A tyrosine on a helix near the start of the chain is the landmark of this site on a DUF5680 domain-containing protein from Candidatus Dojkabacteria. Side chains from two of the starting binder's three helices gather around it.

The target sequence: MDNMTLKNFIFEASTNTYASEDKNIRVKQSDSSTTIEYEKDDWKYHDNYFGGEPFGGREVVFYKEKPVWMMVYYGAVVVNEIVPDELYTVLTKALRSSTVDMPYRGPKELVDGEFRYVNELQGEVDNFSGEERIYKGDTLLYVAKYIGGLLDKS

The starting design, a 90-residue minibinder: SRAERYLEKARRYLEHALRVIRRLAENGPDPAEIAVARMILRAMLYYIDEAEDEDPDASEEVRELYDRYDELFHEVRKFAREALREREEQ

A model of the two together, with the target as the first chain:
């Protein structure tokens, strides 16, 4: 397994968890978490998360039934007011303009009017950590923290 | 009440979801927008579920919000399938 094939599957799974058959639907668990799964060929993606806002969870990728990669995440809107839609617009622009080796992570910085997306990523798909932030002017609105890498590397 | 506060939050995320889906309809199956739509819908559904848990005799609004969620989920799923087809054609 090489890192490019892993990155391609993570990207595909993230895009297609909502595209799959009804049996890949989100499942509310007895611990109040939600599970979403996606499978293609020898690959399986598993996401289990709590909450809506804030939220936190973990993603695990399996190859031939073996866990090979994971990421733990926590995201929050950090203000009490209703956030403007421009928060999601700048996030979309950041994710779209990213050329990073890490799927669904934006560039180091993107500015769109009063809004600024920042992504402080350390490492690569095999061992990484980072933090995304979105500001309006000097006001921090949103933080997402993440950490992960390969499992049982041989 | 707590149920009413959860419903207010669900309505706010519905507004965000409608805007992101409108952008998908206008611009096509953009993977970045799909990812953001999923994030918004997760929050929306969470608050509907919490409102229902606080008031087990689900109100008409809770049912309406679940119906709206199902419609929007289907729309995002449609765009995600289109995005997959476009990538496989490459």
């Amino acid at each position: 397994m090489d890192n490019m094939t892993l990155k391609n599957f993570i990207f595909e799974a993230s895009t297609n968890t909502y595209a799959s058959e009804d049996k890949n639907i989100r499942v509310k668990q007895s611990d109040s978490s939600t599970t979403i799964e996606y499978e293609k060929d020898d690959w399986k993606y598993h996401d289990n998360y709590f909450g809506g806002e804030p939220f936190g969870g973990r993603e695990v990728v399996f190859y031939k039934e073996k866990p090979v990669w994971m990421m733990v995440y926590y995201g929050a809107v950090v203000v009490n007011e209703i956030v403007p839609d421009e928060l999601y617009t700048v996030l979309t622009k950041a994710l779209r303009s990213s050329t990073v080796d890490m799927p669904y992570r934006g560039p180091k910085e993107l500015v769109d009017g009063e809004f600024r997306y920042v992504n402080e990523l350390q490492g690569e798909v095999d061992n990484f950590s980072g933090e995304e932030r979105i500001y309006k002017g000097d006001t921090l609105l949103y933080v997402a923290k993440y950490i992960g890498g390969l499992l049982d590397k041989s | 009440s707590r149920a009413e506060r959860y419903l207010e939050k669900a309505r706010r995320y519905l507004e965000h979801a409608l805007r992101v889906i409108r952008r998908l309809a206008e611009n096509g199956p953009d993977p970045a927008e799909i990812a953001v739509a999923r994030m918004i819908l997760r929050a929306m559904l969470y608050y509907i579920d919490e409102a229902e848990d606080e008031d087990p005799d689900a109100s008409e609004e809770v049912r309406e919000l679940y119906d709206r969620y199902d419609e929007l989920f289907h729309e995002v799923r449609k765009f995600a399938r289109e995005a997959l087809r476009e990538r496989e054609e490459q």

That tyrosine is the target's Y18. The binder's helix 2 runs across the site, with helix 1 beside target D85 and helix 3 beside target Y18 and A19. All structures and binding effects here are model predictions, not experimental findings. Each trial edits the best binder so far, called the template, and its edits carry forward only if they improve on it.

What happens with A35R and L45E in helix 2, plus Y69F in helix 3? The combination is computed to be favorable and becomes the template. Where alanine only rested against target Y104, R35 hydrogen-bonds to its backbone and reaches target S14 and L95, despite the like charge of target R105 nearby. E45 turns a leucine contact into salt bridges with the target's R26 and K28, a natural match for that basic patch, and F69 settles against the same arginine. Any of the three could contribute.

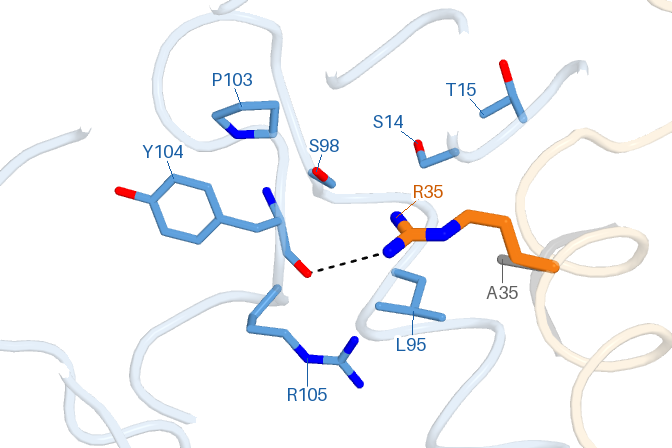
A35R beside target S14, L95, Y104 and R105, with the old side chain gray, the new one orange and target residues blue. Here and below, any dashes link polar atoms that lie close in one sampled model; a bond that most other predictions lack is treated as absent in the text.

How do E33I, H74E and R87A fare? They give a poorer predicted binder. Isoleucine cannot make the hydrogen bond from binder E33 to target T92, and alanine at 87 loses touch with target F11. Position 74 has no steady contact either way, so the other two edits are likelier causes.

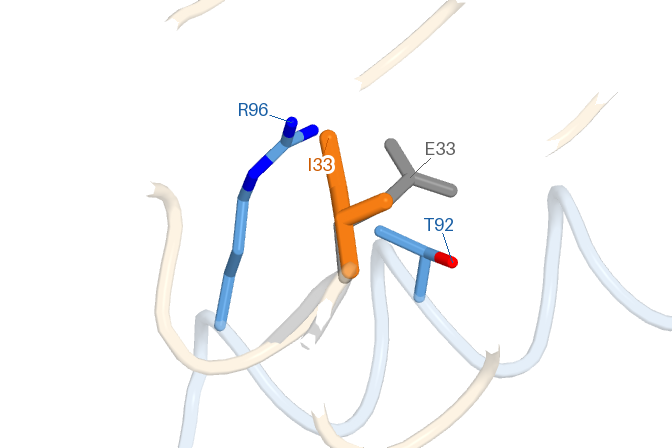
E33I beside target T92 and R96.

What about R38K, I40L and Y46S, all in helix 2? Predicted binding is about the same, and the template stays. Lysine keeps the contacts with target S14 and Y18 but trades a salt bridge to target D47 for a hydrogen bond to target T17. Leucine still meets target Y88, and serine bonds to the backbone of target G52, so each plausibly covers much of the old role.

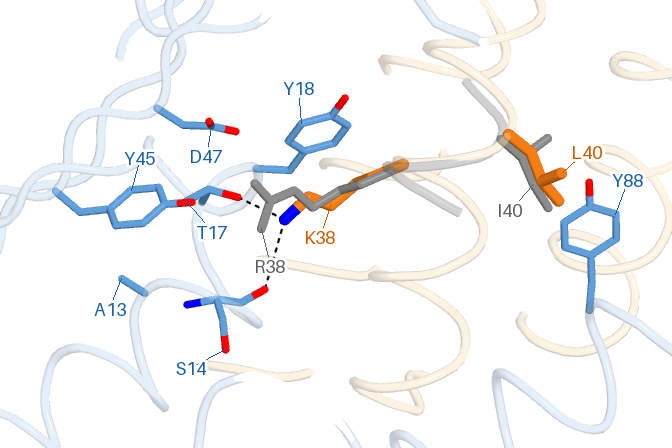
R38K and I40L with target S14, T17, Y18, D47 and Y88.

Does combining E33I, E45L and R81Q change things? It is computed to be unfavorable. The hydrogen bond to target T92 goes again, and leucine gives up the salt bridges to the target's R26 and K28. Binder Q81 adds a bond to the backbone of target A19, apparently too little to compensate.

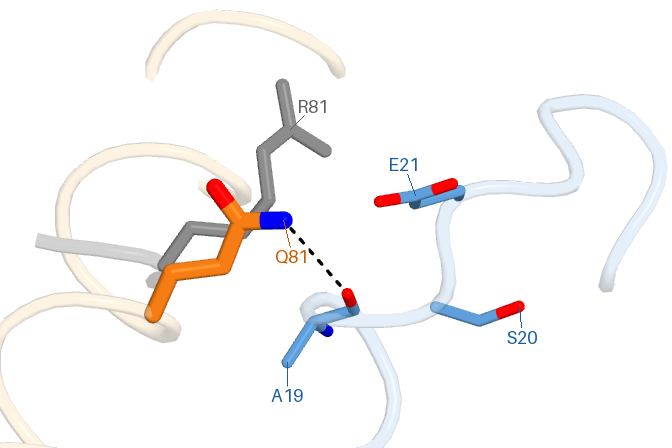
R81Q near target A19, S20 and E21.

What follows from R12V and R19E in helix 1, together with E33H? This is a far poorer predicted binder. Valine still touches target I82, and histidine bonds to target R96 instead of T92. Binder E19, however, sets a negative charge beside target D85, making repulsion a plausible part of the loss.

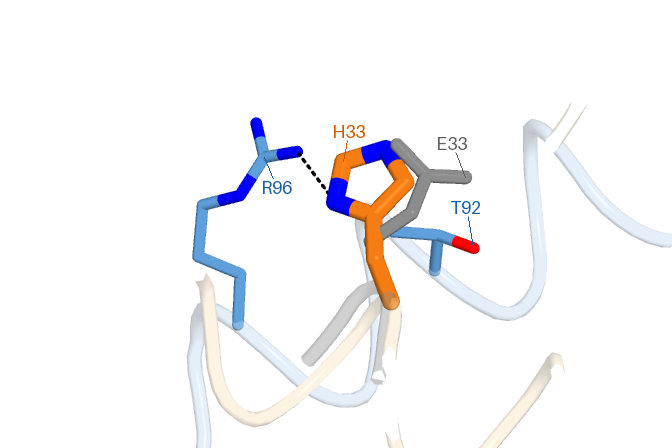
E33H with target T92 and R96.

And E33D, R38K and E45Y, along helix 2? The set is computed to be unfavorable, and the binder shifts on the target. The shorter aspartate leaves target T92 for R96, while lysine pairs with target E59 instead of D47. Tyrosine lies against target R26 but lacks the charge to sustain the two salt bridges at position 45.

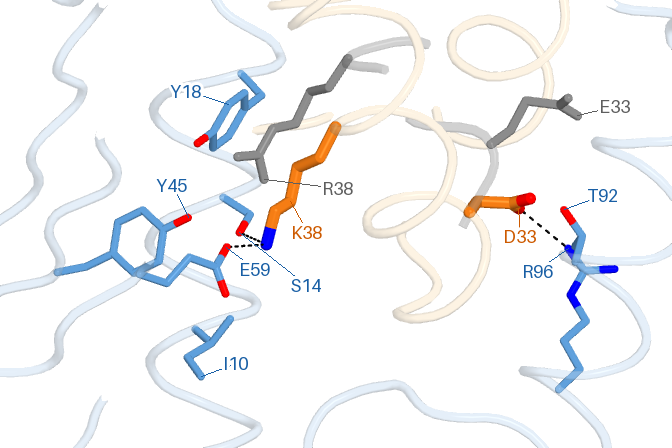
R38K and E33D with target S14, Y18, E59, T92 and R96.

How does the template respond to R12S, R38G and M39Y? Predicted binding hardly moves, and the edits are set aside. Serine only grazes target I82, glycine gives up arginine's bonds to target S14 and D47, and tyrosine keeps only target L91 from methionine's hydrophobic surroundings. The contacts do not explain why so much loss costs so little.

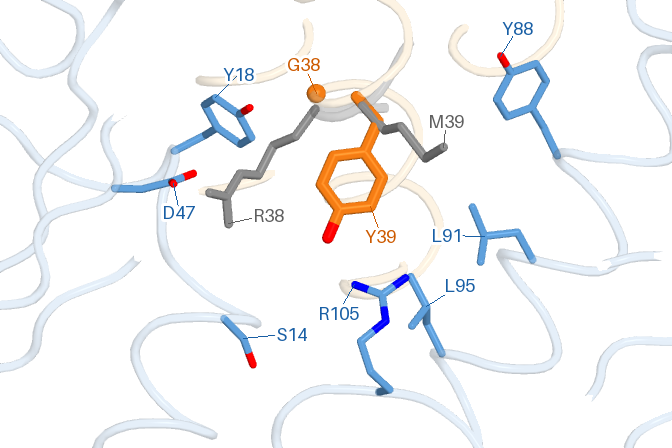
M39Y and R38G with target Y18, D47, Y88 and L91.

What do R38M and V76E do together? They are computed to be strongly unfavorable. Methionine loses the polar bonds at 38, though glycine's showing suggests those are dispensable. Suspicion therefore falls on helix 3, where glutamate replaces a valine nestled against target Y18 and finds no steady partner. Binder E33 and R35 also lose their hydrogen bonds.

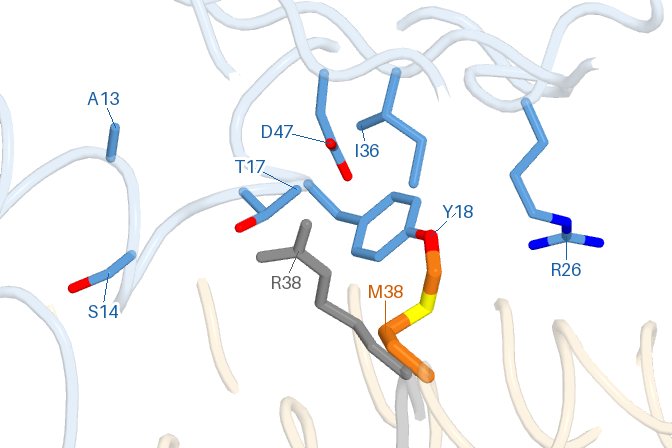
R38M among target S14, Y18, R26 and D47.

What if the loop edit D30K accompanies R38K? The result is a poorer predicted binder. Reversing the charge at 30 removes a salt bridge with target R96, and binder A32 loses contact with target T92 and R96. Lysine at 38 still meets target S14 and Y18 and was tolerated in an earlier combination, which points toward the loop edit.

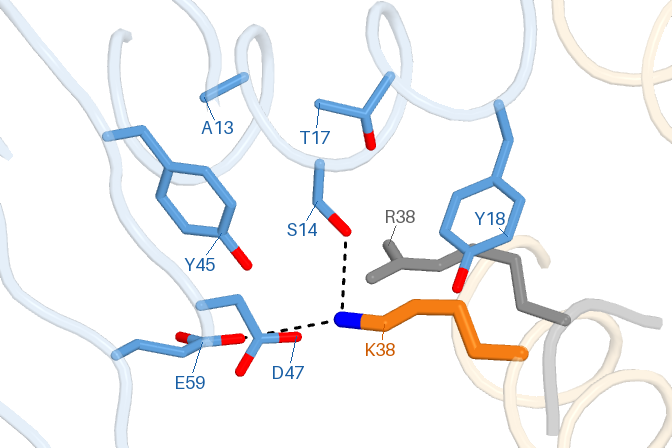
R38K among target S14, Y18, D47 and E59.

Where do R38G, E50R and F73Y lead? To a better predicted binder, which becomes the template. In helix 3, the new tyrosine keeps phenylalanine's contacts with target Y18 and R26 and adds target I25. Glycine largely lets go of target Y18 while binder I34 comes against it, perhaps using the freed space. Position 50 has no steady partner before or after, and no single edit can take the credit.

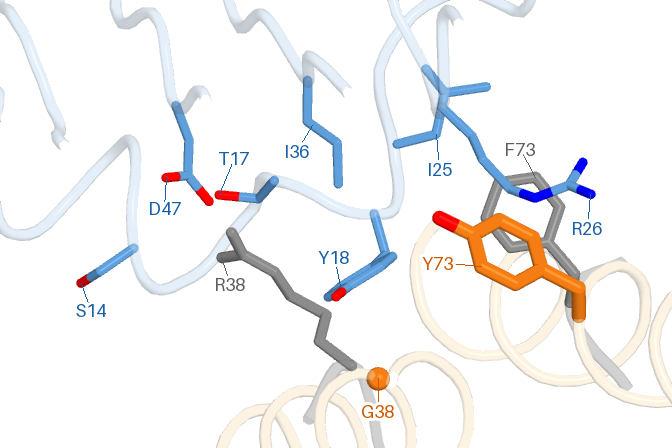
F73Y and R38G with target Y18, I25, R26 and D47.

How about R35E, R42I and A43L, in helix 2? These are computed to be strongly unfavorable. Glutamate loses the bond to the backbone of target Y104, and isoleucine cannot replace arginine's polar links to target Y18 and D47. Leucine fits more closely against target G52 and E53, but helix 1 loses bonds to target V83 and D85.

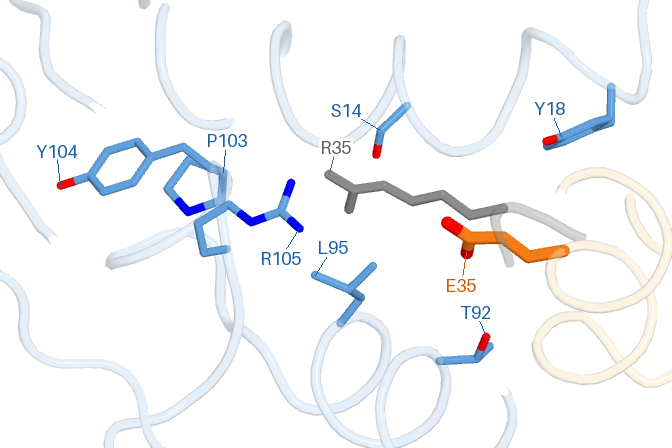
R35E near target T92, L95, Y104 and R105.

What is the effect of R35M, Y46I and D70A? The design is a far poorer predicted binder. Methionine still touches target L95 but makes no bond to target Y104, and alanine at 70 removes a salt bridge with target R26. Isoleucine preserves the contacts with target G51 and G52, so the polar losses look more important.

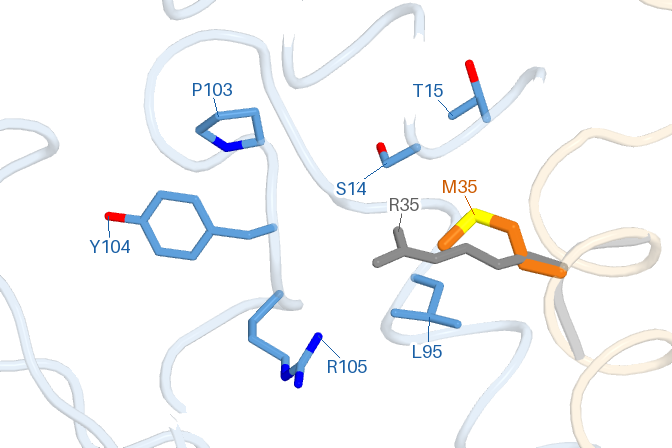
R35M near target S14, T15, L95 and Y104.

Do Y13S in helix 1 and P31R in helix 2 make a difference? The pair is computed to be unfavorable. Arginine keeps proline's contact with target T15 and adds hydrogen bonds to target F11 and S14, but serine no longer reaches target E53. Binder E33 also loses its bond to target T92, possibly because proline helps set the start of that helix.

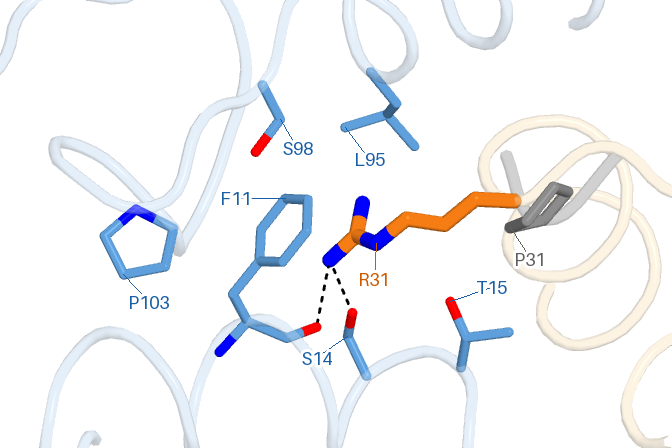
P31R beside target F11, S14 and T15.

What comes of A32L, R35V and R87K? A far poorer predicted binder. Valine touches target Y104, but its side chain cannot hydrogen-bond, a loss shared with glutamate and methionine at this position. Leucine at 32 exchanges target T92 for Y104, and lysine at 87 drops the salt bridge to target E12.

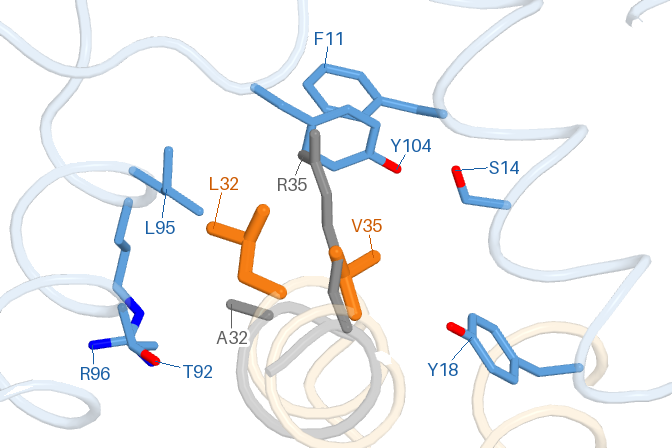
A32L and R35V with target T92, L95, R96 and Y104.

How do R42A, Y73F and L84H compare with the template? They are computed to be roughly neutral and are not kept. Alanine retains contact with target Y49 but loses the bonds to target Y18 and D47, while phenylalanine gives up target I25. Histidine's new hydrogen bond to target N16 may offset this, or those contacts may matter little.

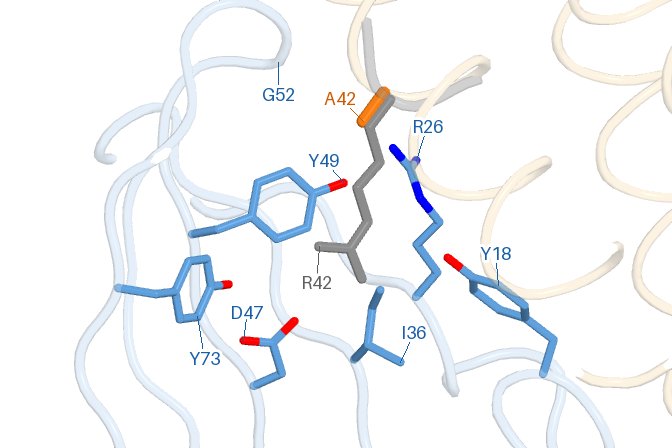
R42A among target Y18, D47 and Y49.

What about R19K in helix 1 with A80F in helix 3? Together they are computed to be strongly unfavorable. Lysine forms a salt bridge with target D85 as binder R23 loses its own. Phenylalanine meets target T15 and N16 instead of Y18, and binder M39 loses target F55 and Y142. A bulky ring in place of alanine may disturb how the helices sit.

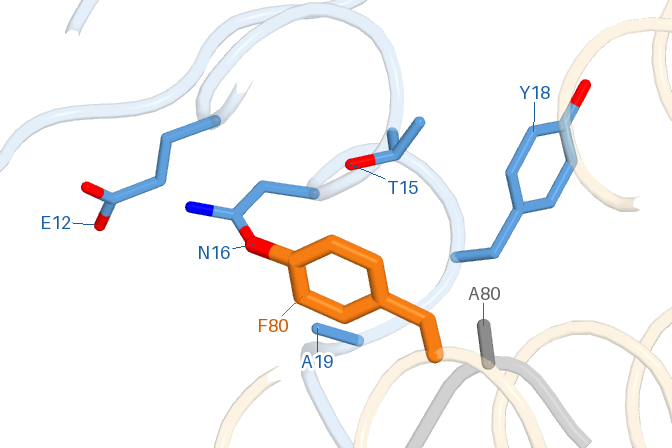
A80F against target T15, N16, Y18 and A19.

What do Y46S in helix 2 and Y66R in helix 3 bring? The pair is computed to be favorable and is carried forward. Serine stays against target G52, binder R50 takes over from binder Y47 in bonding to the backbone of target E53, and binder K9 reaches the backbone of target N80. Position 66 has no steady contact either way. Since Y46S also appeared in a neutral trial, the source of the gain is uncertain.

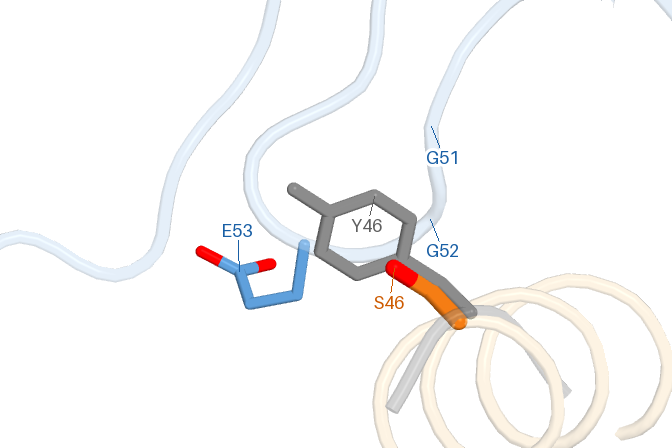
Y46S beside target G51, G52 and E53.

How do H16Y, R42W and V76I, one in each helix, turn out? They make a poorer predicted binder. Tyrosine keeps histidine's bond to target V83 but loses the one to target D85. Tryptophan lies among the target's aromatic Y49, F55 and Y73 at the expense of the salt bridge to target D47, and isoleucine only brushes target Y18. The cost could be shared among them.

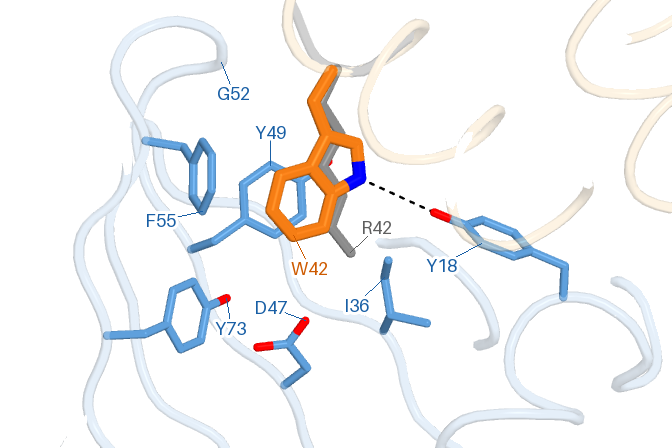
R42W among target Y18, D47, Y49, F55 and Y73.

The best design overall carries A35R, R38G, L45E, Y46S, E50R, Y66R, Y69F and F73Y. It is a far better predicted binder than the start, and its interface is modelled with confidence.

Its sequence: SRAERYLEKARRYLEHALRVIRRLAENGPDPAEIRVAGMILRAMESYIDRAEDEDPDASEEVRELRDRFDELYHEVRKFAREALREREEQ

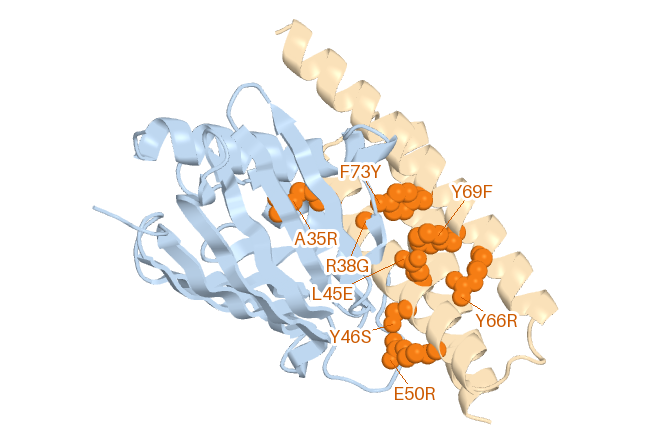
The final complex, with the target pale blue, the binder pale orange and side chains that differ from the start as orange spheres.

Because the edits come in groups, what this target wants from any one position is an inference. The predictions favor a hydrophobic center on helix 2, with binder V36, M39 and I40 against the patch around target Y88 and L91, flanked by matched polar groups. The most consistent preferences are arginine at 35 for the backbone of target Y104, glutamate at 33 for target T92, and glutamate at 45 for target R26 and K28. They also favor keeping an acid at 30 for target R96, histidine at 16 and arginine at 19 near target D85, and arginine at 87 near target E12.

Around target Y18, A19 and R26, the favored binder has aromatic rings at 69 and 73 and compact nonpolar residues at 76 and 80, while positions 38 and 46 can be small. The predictions argue against placing an acid beside target D85 or a lysine opposite target R96, adding charge at 76 or bulk at 80, and trading the polar bonds at 33, 35 and 45 for hydrophobic contact.